The target is a thioredoxin H1-like protein from the plant family Proteaceae. Its site centers on a helical surface that mixes acidic side chains with nonpolar and aromatic ones. The binder is a nanobody of 125 residues.

Target sequence: MAGQVIICSNQSHWENNKNSGKVMAFFTAPWSGQAHKLSPTVRDLAMEYPSIKVLQLDMRHFESLANTMKVEAAPAFLFLKDGKQITKLDYAKPEQLYDTMEQLQGYINLIISSIWGGGFVLVSY

Starting nanobody: DVQLVESGGGLVQPGGSLRLSCAASGRTFSDLRFGWFRQAPGKAREFVVAIYRAGTTKDAVSLEGRFTISRDNAKNTVYLQINSLRPEDTAVYYCASTPPGSPYTISSEASFDYWGQGTLVTVSS

Computed backbone of the complex, before any changes:
Amino acid sequence: MAGQVIICSNQSHWENNKNSGKVMAFFTAPWSGQAHKLSPTVRDLAMEYPSIKVLQLDMRHFESLANTMKVEAAPAFLFLKDGKQITKLDYAKPEQLYDTMEQLQGYINLIISSIWGGGFVLVSY
Amino acid sequence: DVQLVESGGGLVQPGGSLRLSCAASGRTFSDLRFGWFRQAPGKAREFVVAIYRAGTTKDAVSLEGRFTISRDNAKNTVYLQINSLRPEDTAVYYCASTPPGSPYTISSEASFDYWGQGTLVTVSS
């Protein structure tokens, strides 16, 4: 649903949601106080960017996926378009998450900025 | 800096309706989120309803959907429609605004940088 965080309960939910459109995937874990503290921000992001699907994945249920995507700890954020990962953030302040969502939405042209977890180039036509 | 000016307050009878306006200037209106708060005599100021840049809204559950926020980007104005007015709705109503990126949720006073001076709504019993 636009404006809501989609909780992925299994691999099928992940596959069904990640392959089309713009996606931000939020990896959580019950032992991560930092992921818990960011949950209100993630809900706010879903409301601010209703054109981007916001998915929540508990690392306990997605160990194989997390290993494949090099997600070693919660919180972590993957940003995808049409199933392709554009960037990953292993740590993020709310401001960084908003900046990255703006770039993914396509309001901001062309950003190339950093090597790891860095920016991406979005061309709006 | 954002300037916010509320208007439309006044004396109304229970069961009536009222529309408040909040005129905004000083920044690009479409870059801002807005909220309405109210402060009844002798009480703390409380969240009523908010609207994100994309037009998604969040309301206080305790107010039972009687309060509707909307925005008109062409007129740089935010509205609060109050229906089925009750004596307990008597309060000073404040418009608030901020760009996104705050670590606080949109329902928190702390998330808003700019505030109007308020407009008084009195519901006679």
């Amino acid at each position: 649903m636009a404006g809501q965080v989609i909780i992925c309960s299994n691999q099928s939910h992940w596959e069904n949601n990640k392959n089309s459109g713009k996606v931000m995937a939020f990896f959580t874990a019950p032992w991560s106080g930092q992921a818990h503290k960011l949950s209100p921000t993630v809900r706010d992001l879903a409301m601010e960017y209703p054109s981007i699907k916001v998915l929540q994945l508990d690392m306990r249920h997605f160990e194989s996926l997390a290993n494949t995507m090099k997600v070693e700890a919660a919180p972590a954020f993957l940003f995808l378009k049409d199933g392709k990962q554009i960037t990953k953030l292993d740590y993020a302040k709310p401001e960084q998450l908003y900046d990255t969502m703006e770039q993914l939405q396509g309001y901001i042209n062309l950003i190339i900025s950093s090597i790891w977890g860095g920016g991406f180039v979005l061309v709006s036509y | 800096d954002v300037q916010l000016v509320e208007s439309g307050g006044g004396l109304v009878q229970p069961g009536g309706s009222l529309r408040l306006s909040c005129a905004a200037s000083g920044r690009t209106f479409s870059d801002l989120r807005f909220g309405w708060f109210r402060q009844a005599p002798g009480k703390a100021r409380e969240f009523v309803v908010a609207i994100y840049r994309a037009g998604t809204t969040k309301d206080a559950v305790s107010l039972e959907g009687r309060f509707t926020i909307s925005r008109d980007n062409a007129k740089n104005t935010v509205y609060l429609q109050i229906n089925s007015l009750r004596p307990e709705d008597t309060a000073v109503y404040y418009c608030a605004s901020t760009p996104p990126g705050s670590p606080y949720t949109i329902s928190s006073e702390a998330s808003f940088d700019y505030w109007g001076q308020g407009t008084l709504v009195t519901v006679s019993s």

Residues are numbered sequentially along each chain, not by an antibody scheme. All structures and binding outcomes here are computed, and none has been measured.

At the start, the binder's CDR1 and CDR2 loops meet target Asp44, Met47, Glu48 and Pro50, while CDR3 reaches target Pro40 and Tyr98. Each round makes substitutions in the baseline, the best binder so far.

Round 1. Do Thr105 to Lys and Ile106 to Tyr cost us any predicted binding?

Result: Yes, a great deal is lost in the model. In CDR3, Thr105 rests against target Pro40, and Ile106 just grazes target Asp44. The variant cannot be placed reliably, so its contacts are unknown. Both replacements are larger and may crowd the helix.

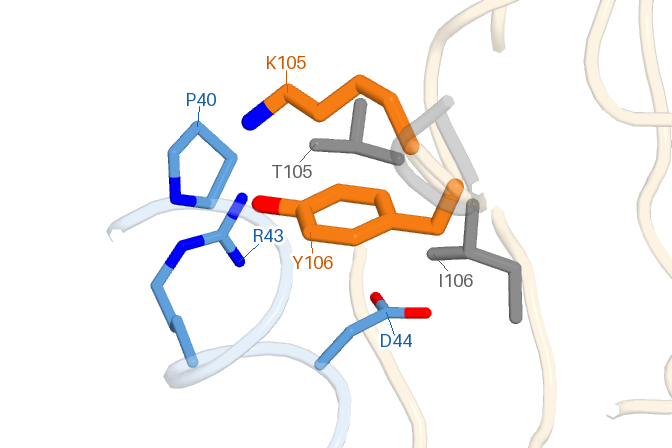
Thr105 to Lys and Ile106 to Tyr on the baseline pose near target Pro40, Arg43 and Asp44, with old side chains gray, new ones orange and target residues blue. These views use one predicted model apiece and draw its polar contacts as dashes; the discussion ignores those that don't recur across predictions.

Round 2. Would you expect Thr56 to Asp and Thr57 to Ser to loosen the binder's hold?

Result: Yes, the predicted hold loosens sharply, leaving no dependable pose. In CDR2, Thr56 hydrogen-bonds to the backbone of target Met47 and lies against Met47 and Pro50, while Thr57 only brushes Met47. A charged aspartate probably suits this nonpolar patch poorly.

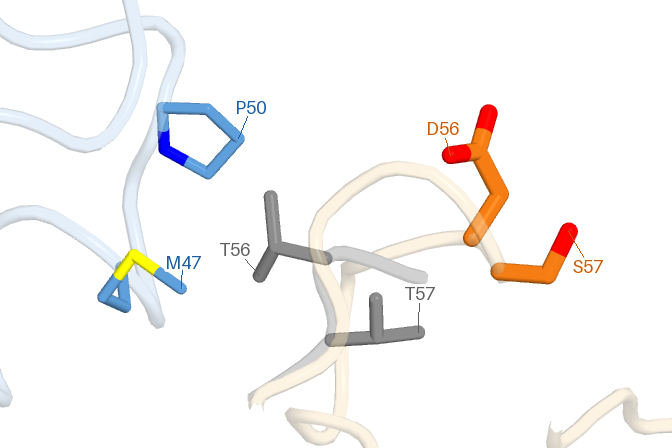
Thr56 to Asp and Thr57 to Ser on the baseline pose, beside target Met47 and Pro50.

Round 3. The budget covers only variants predicted to bind better. Does Ser102 to Thr with Ile106 to Arg qualify?

Result: It doesn't; computed binding falls steeply, and the placement becomes uncertain. These CDR3 residues make only glancing contact, Ser102 with target Pro94 and Ile106 with target Asp44. Such light contacts do not explain the loss, and an arginine near an aspartate evidently guarantees nothing.

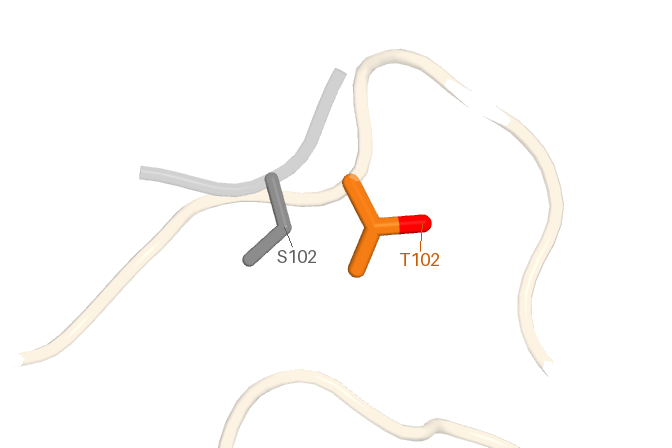
Ser102 to Thr on the baseline pose, with no target residue close enough to draw.

Round 4. Arg53 to Tyr with Thr105 to Ala: keep or toss, on predicted binding?

Result: Toss; modelled binding is far worse, with no trustworthy pose. Arg53 in CDR2 forms salt bridges with target Glu48 and Glu102 and hydrogen-bonds to target Tyr49. It also lies against Glu48, with a backbone hydrogen bond to it. Tyrosine cannot replace that positive charge, and alanine offers target Pro40 less surface. Either could contribute.

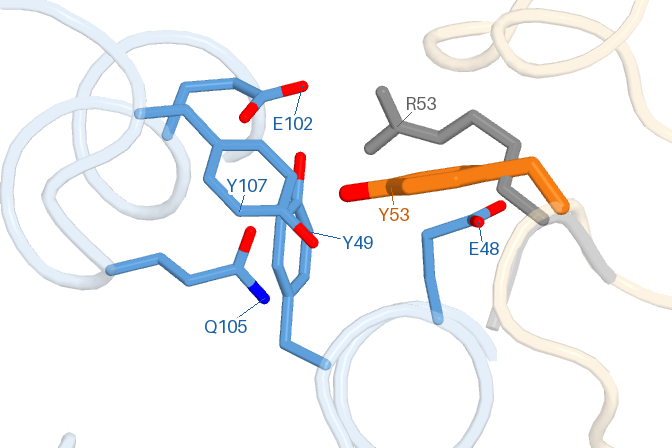
Arg53 to Tyr on the baseline pose, among target Glu48, Tyr49, Glu102, Gln105 and Tyr107.

Round 5. Is there a predicted binding cost to Arg53 to Ala with Thr56 to Leu?

Result: Yes, a large one, and the binder adopts a different pose. Ala53 keeps a backbone hydrogen bond to target Glu48, but the salt bridges and the bond to target Tyr49 disappear. Residue 56 leaves target Met47 and Pro50 for Glu95 and Tyr98. Losing the arginine may unmoor the loop, though leucine could share the blame.

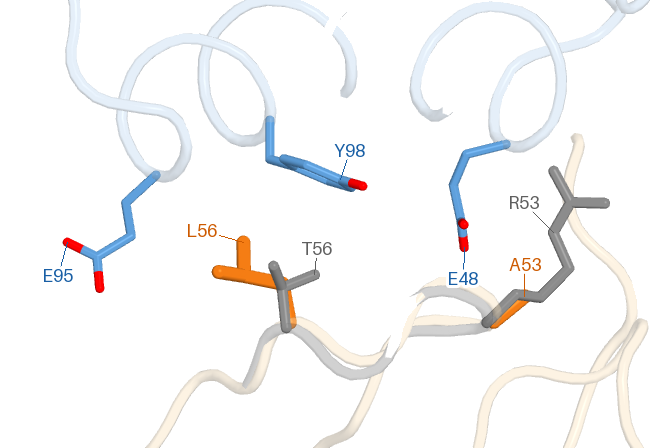
Arg53 to Ala and Thr56 to Leu, with the old binder laid onto the new pose near target Glu48, Glu95 and Tyr98.

Round 6. Should we expect Thr57 to Leu and Gly101 to Phe to loosen the grip?

Result: Yes, the computed grip is much looser, and no clear pose emerges. Thr57 skims target Met47, and Gly101 in CDR3 skims target Glu95 and Tyr98. A phenyl ring may need more room than the glycine's position offers, but the old contacts cannot settle this.

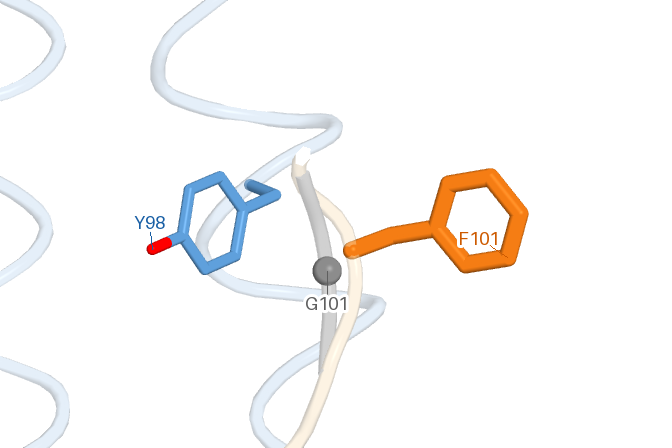
Gly101 to Phe on the baseline pose, next to target Tyr98.

Round 7. If only predicted gains earn a place, does Tyr52 to Lys with Ser102 to Met qualify?

Result: It doesn't; predicted binding drops heavily, and the pose is unresolved. Tyr52 in CDR2 hydrogen-bonds to target Asp44 and spreads its ring over Asp44, Met47 and Glu48. Lysine complements the acids in charge but lacks that flat surface. Methionine adds bulk where Ser102 hardly meets target Pro94.

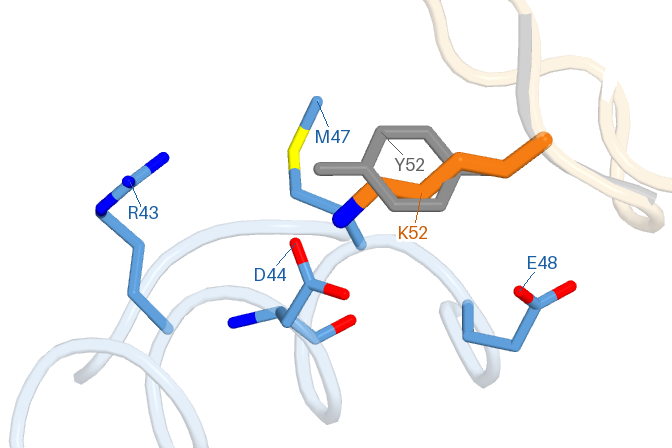
Tyr52 to Lys on the baseline pose, facing target Arg43, Asp44, Met47 and Glu48.

Round 8. Tyr52 to Asn with Lys58 to Asp: keep or toss, going by the model?

Result: Toss; expected binding worsens greatly, without a reliable pose. Asparagine can hydrogen-bond but covers much less of the helix than tyrosine. Lys58 in CDR2 has no steady target contact, yet reversing its charge near an acidic surface may add repulsion.

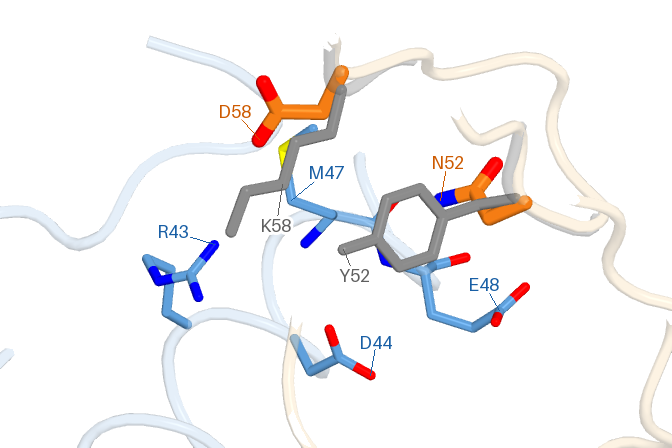
Tyr52 to Asn and Lys58 to Asp on the baseline pose, near target Arg43, Asp44, Met47 and Glu48.

Round 9. Do Tyr52 to Ser and Thr57 to Val cost anything in computed binding?

Result: Yes, the predicted loss is large, and the binder finds no convincing position. Serine retains a hydroxyl but gives up the ring that covers target Asp44, Met47 and Glu48. Valine nearly matches Thr57 in shape, so the missing ring is the likelier cause.

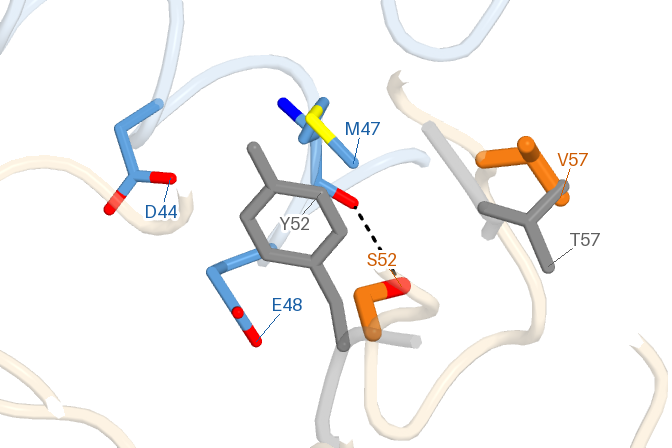
Tyr52 to Ser and Thr57 to Val, with target Asp44, Met47 and Glu48.

Round 10. Would you expect Arg33 to Asn and Thr105 to Glu to loosen the hold?

Result: Yes, it loosens drastically in the model, and the pose is in doubt. Arg33 in CDR1 forms salt bridges with target Asp44 and Glu48 and hydrogen-bonds to target Tyr98. Asparagine has neither its charge nor its reach. Glu105 meanwhile brings negative charge toward target Pro40 and the acids beyond, which may compound the loss.

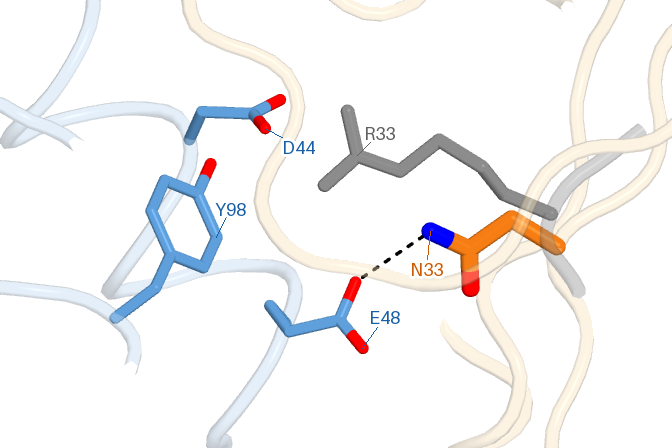
Arg33 to Asn, with target Asp44, Glu48 and Tyr98.

Round 11. On a budget reserved for predicted improvements, does Tyr52 to Leu with Thr105 to Ser qualify?

Result: It doesn't; modelled binding goes far down, with no settled pose. Leucine is hydrophobic, but its branched shape may cover target Met47 and its neighbors less well than a ring. Serine also removes a methyl group from the residue touching target Pro40.

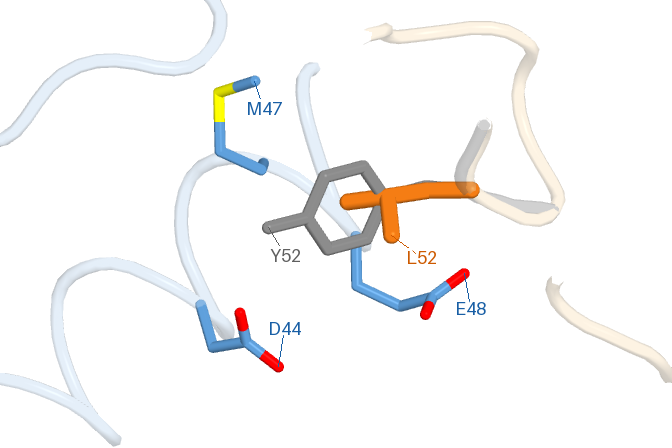
Tyr52 to Leu on the baseline pose, opposite target Asp44, Met47 and Glu48.

Round 12. Tyr52 to Phe with Gly101 to Ser: keep or toss, on predicted binding?

Result: Keep; predicted binding improves, and this becomes the baseline. Phe52 loses the hydrogen bond to target Asp44 but still covers Asp44, Met47 and Glu48. Ser101, like glycine, only grazes target Glu95 and Tyr98.

Target Asp44 also changes partners. It loses its salt bridge to binder Arg33 and gains one to Lys58, along with contact from Thr105 and a backbone hydrogen bond with Ile106. Dropping the hydroxyl may permit this rearrangement, although neither substitution is tested alone.

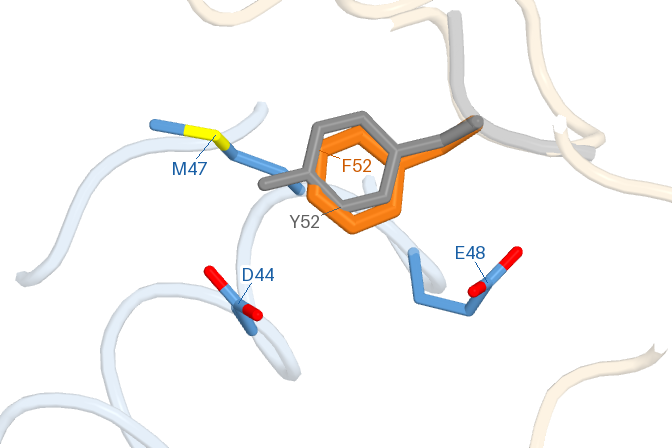
Tyr52 to Phe, with target Asp44, Met47 and Glu48.

Round 13. Do Thr56 to Ile and Ser102 to Pro cost us any predicted binding?

Result: No, the model shows a gain, and both join the baseline. Ile56 gives up the hydrogen bond to target Met47 but stays against Met47 and Pro50. It branches like threonine and is wholly nonpolar, which should suit that patch.

Where Ser102 only brushes target Pro94 and Tyr98, Pro102 sits snugly against Pro94, Glu95 and Tyr98. Binder Pro103 now meets Pro94 too, while binder Pro100 leaves target Glu48. Proline may stiffen CDR3 in a useful shape, but the credit belongs to the pair.

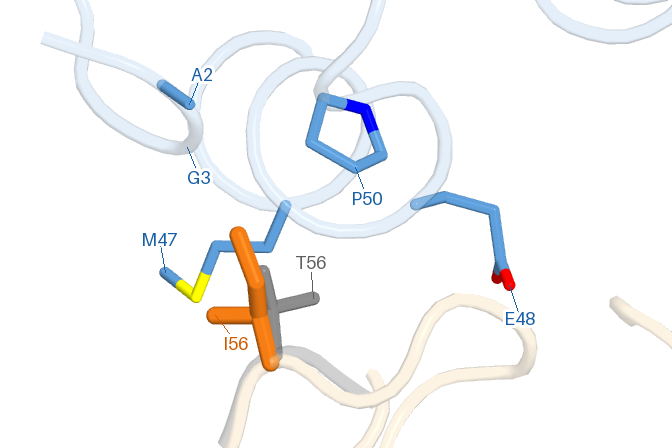
Thr56 to Ile, with target Ala2, Gly3, Met47, Glu48 and Pro50.

Round 14. Would you expect Arg33 to Leu and Lys58 to Glu to loosen the hold?

Result: Yes, the computed hold weakens severely, and no firm pose remains. In this baseline, Arg33 pairs with target Glu48 and hydrogen-bonds to Tyr98, while Lys58 pairs with target Asp44 and leans on Met47. Neither replacement can form those salt bridges, and Glu58 would probably repel Asp44.

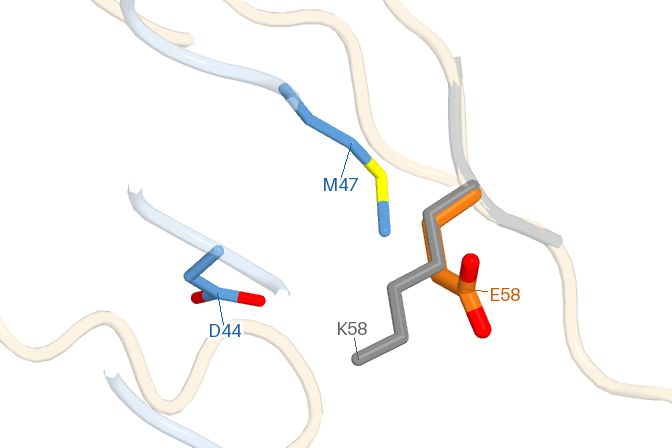
Lys58 to Glu on the baseline pose, beside target Asp44 and Met47.

Round 15. With funds only for predicted gains, does Thr105 to Asp with Ile106 to Leu qualify?

Result: It doesn't; predicted binding plunges, and the placement is unreliable. Thr105 now touches target Asp44 as well as Pro40, so aspartate would set like charges together. Leucine could in principle keep Ile106's backbone hydrogen bond to Asp44, making charge the more plausible problem.

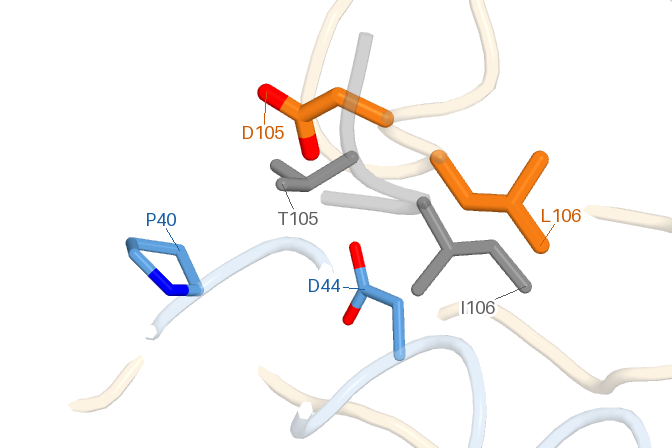
Thr105 to Asp and Ile106 to Leu, with target Pro40 and Asp44.

Round 16. Ile56 to Gly with Pro102 to Gln: keep or toss, going by the model?

Result: Toss; predicted binding worsens, though the binder still docks. Gly56 loses target Pro50 and scarcely reaches Met47. Gln102 only skims target Pro94, Glu95 and Tyr98. Binder Pro100 regains contact with target Glu48, which apparently cannot offset the looser fit at both patches.

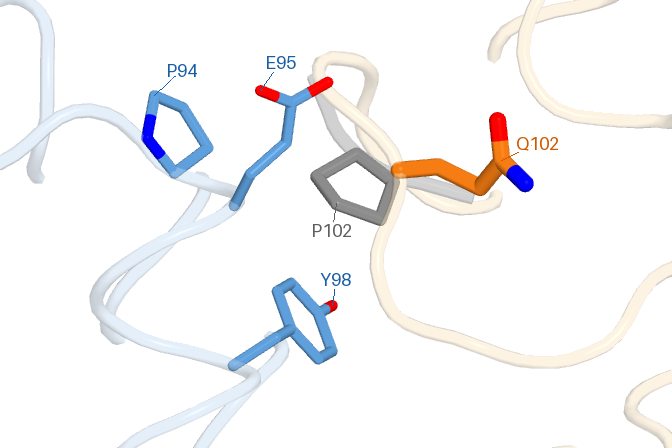
Pro102 to Gln, with target Pro94, Glu95 and Tyr98.

Round 17. Is any predicted binding lost with Thr57 to Asp and Pro103 to Ile?

Result: Yes, a great deal, and the model yields no credible pose. Thr57 lightly touches target Met47, and Pro103 in CDR3 rests on target Pro94. Isoleucine may relax a loop shape that proline holds, while aspartate adds negative charge near an acidic site.

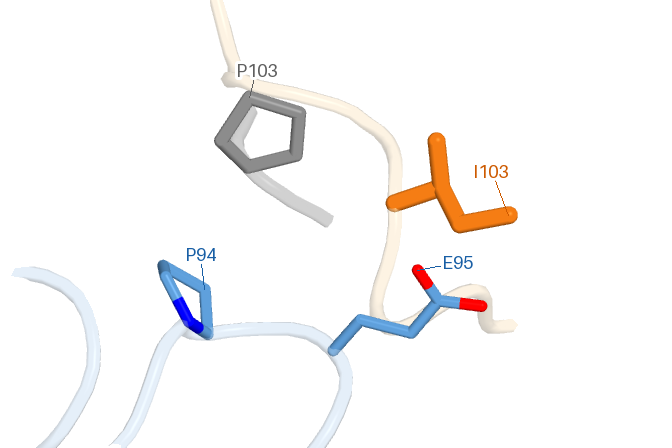
Pro103 to Ile on the baseline pose, near target Pro94 and Glu95.

The best design is the round 13 baseline, carrying Tyr52 to Phe, Thr56 to Ile, Gly101 to Ser and Ser102 to Pro. It is predicted to bind far better than the starting nanobody, with a confidently modelled interface.

Final nanobody: DVQLVESGGGLVQPGGSLRLSCAASGRTFSDLRFGWFRQAPGKAREFVVAIFRAGITKDAVSLEGRFTISRDNAKNTVYLQINSLRPEDTAVYYCASTPPSPPYTISSEASFDYWGQGTLVTVSS

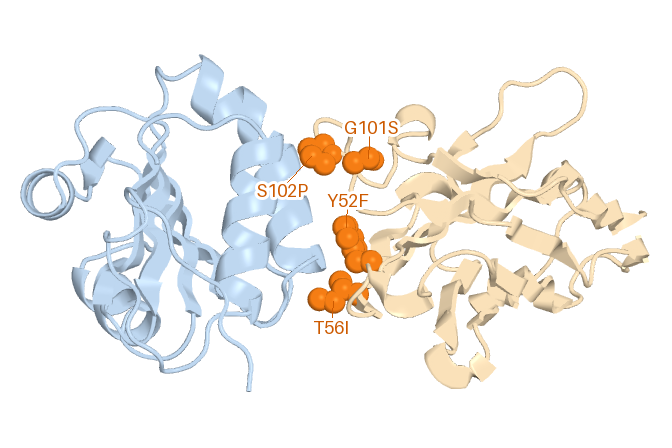
The whole final complex, with the target pale blue, the binder pale orange and side chains that differ from the start as orange spheres.

What does this target want? Because substitutions come in pairs, each preference is an inference. The predictions favor positive charge facing the target's acids: binder Arg33 at Glu48, Arg53 at Glu48 and Glu102, and Lys58 at Asp44. They favor an aromatic ring at binder position 52 over target Asp44, Met47 and Glu48, where the hydroxyl appears dispensable, and isoleucine at 56 against target Met47 and Pro50.

In CDR3, they favor a small residue at 101 and prolines at 102 and 103 against the target's Pro94 and Tyr98 patch, with Thr105 and Ile106 retained beside target Pro40 and Asp44. They weigh against removing either arginine, losing the ring at 52, or placing acids at binder positions 56, 57, 58 or 105. Even lightly touching positions deserve care, since every variant altering Thr57 or Ile106 fares much worse in the model.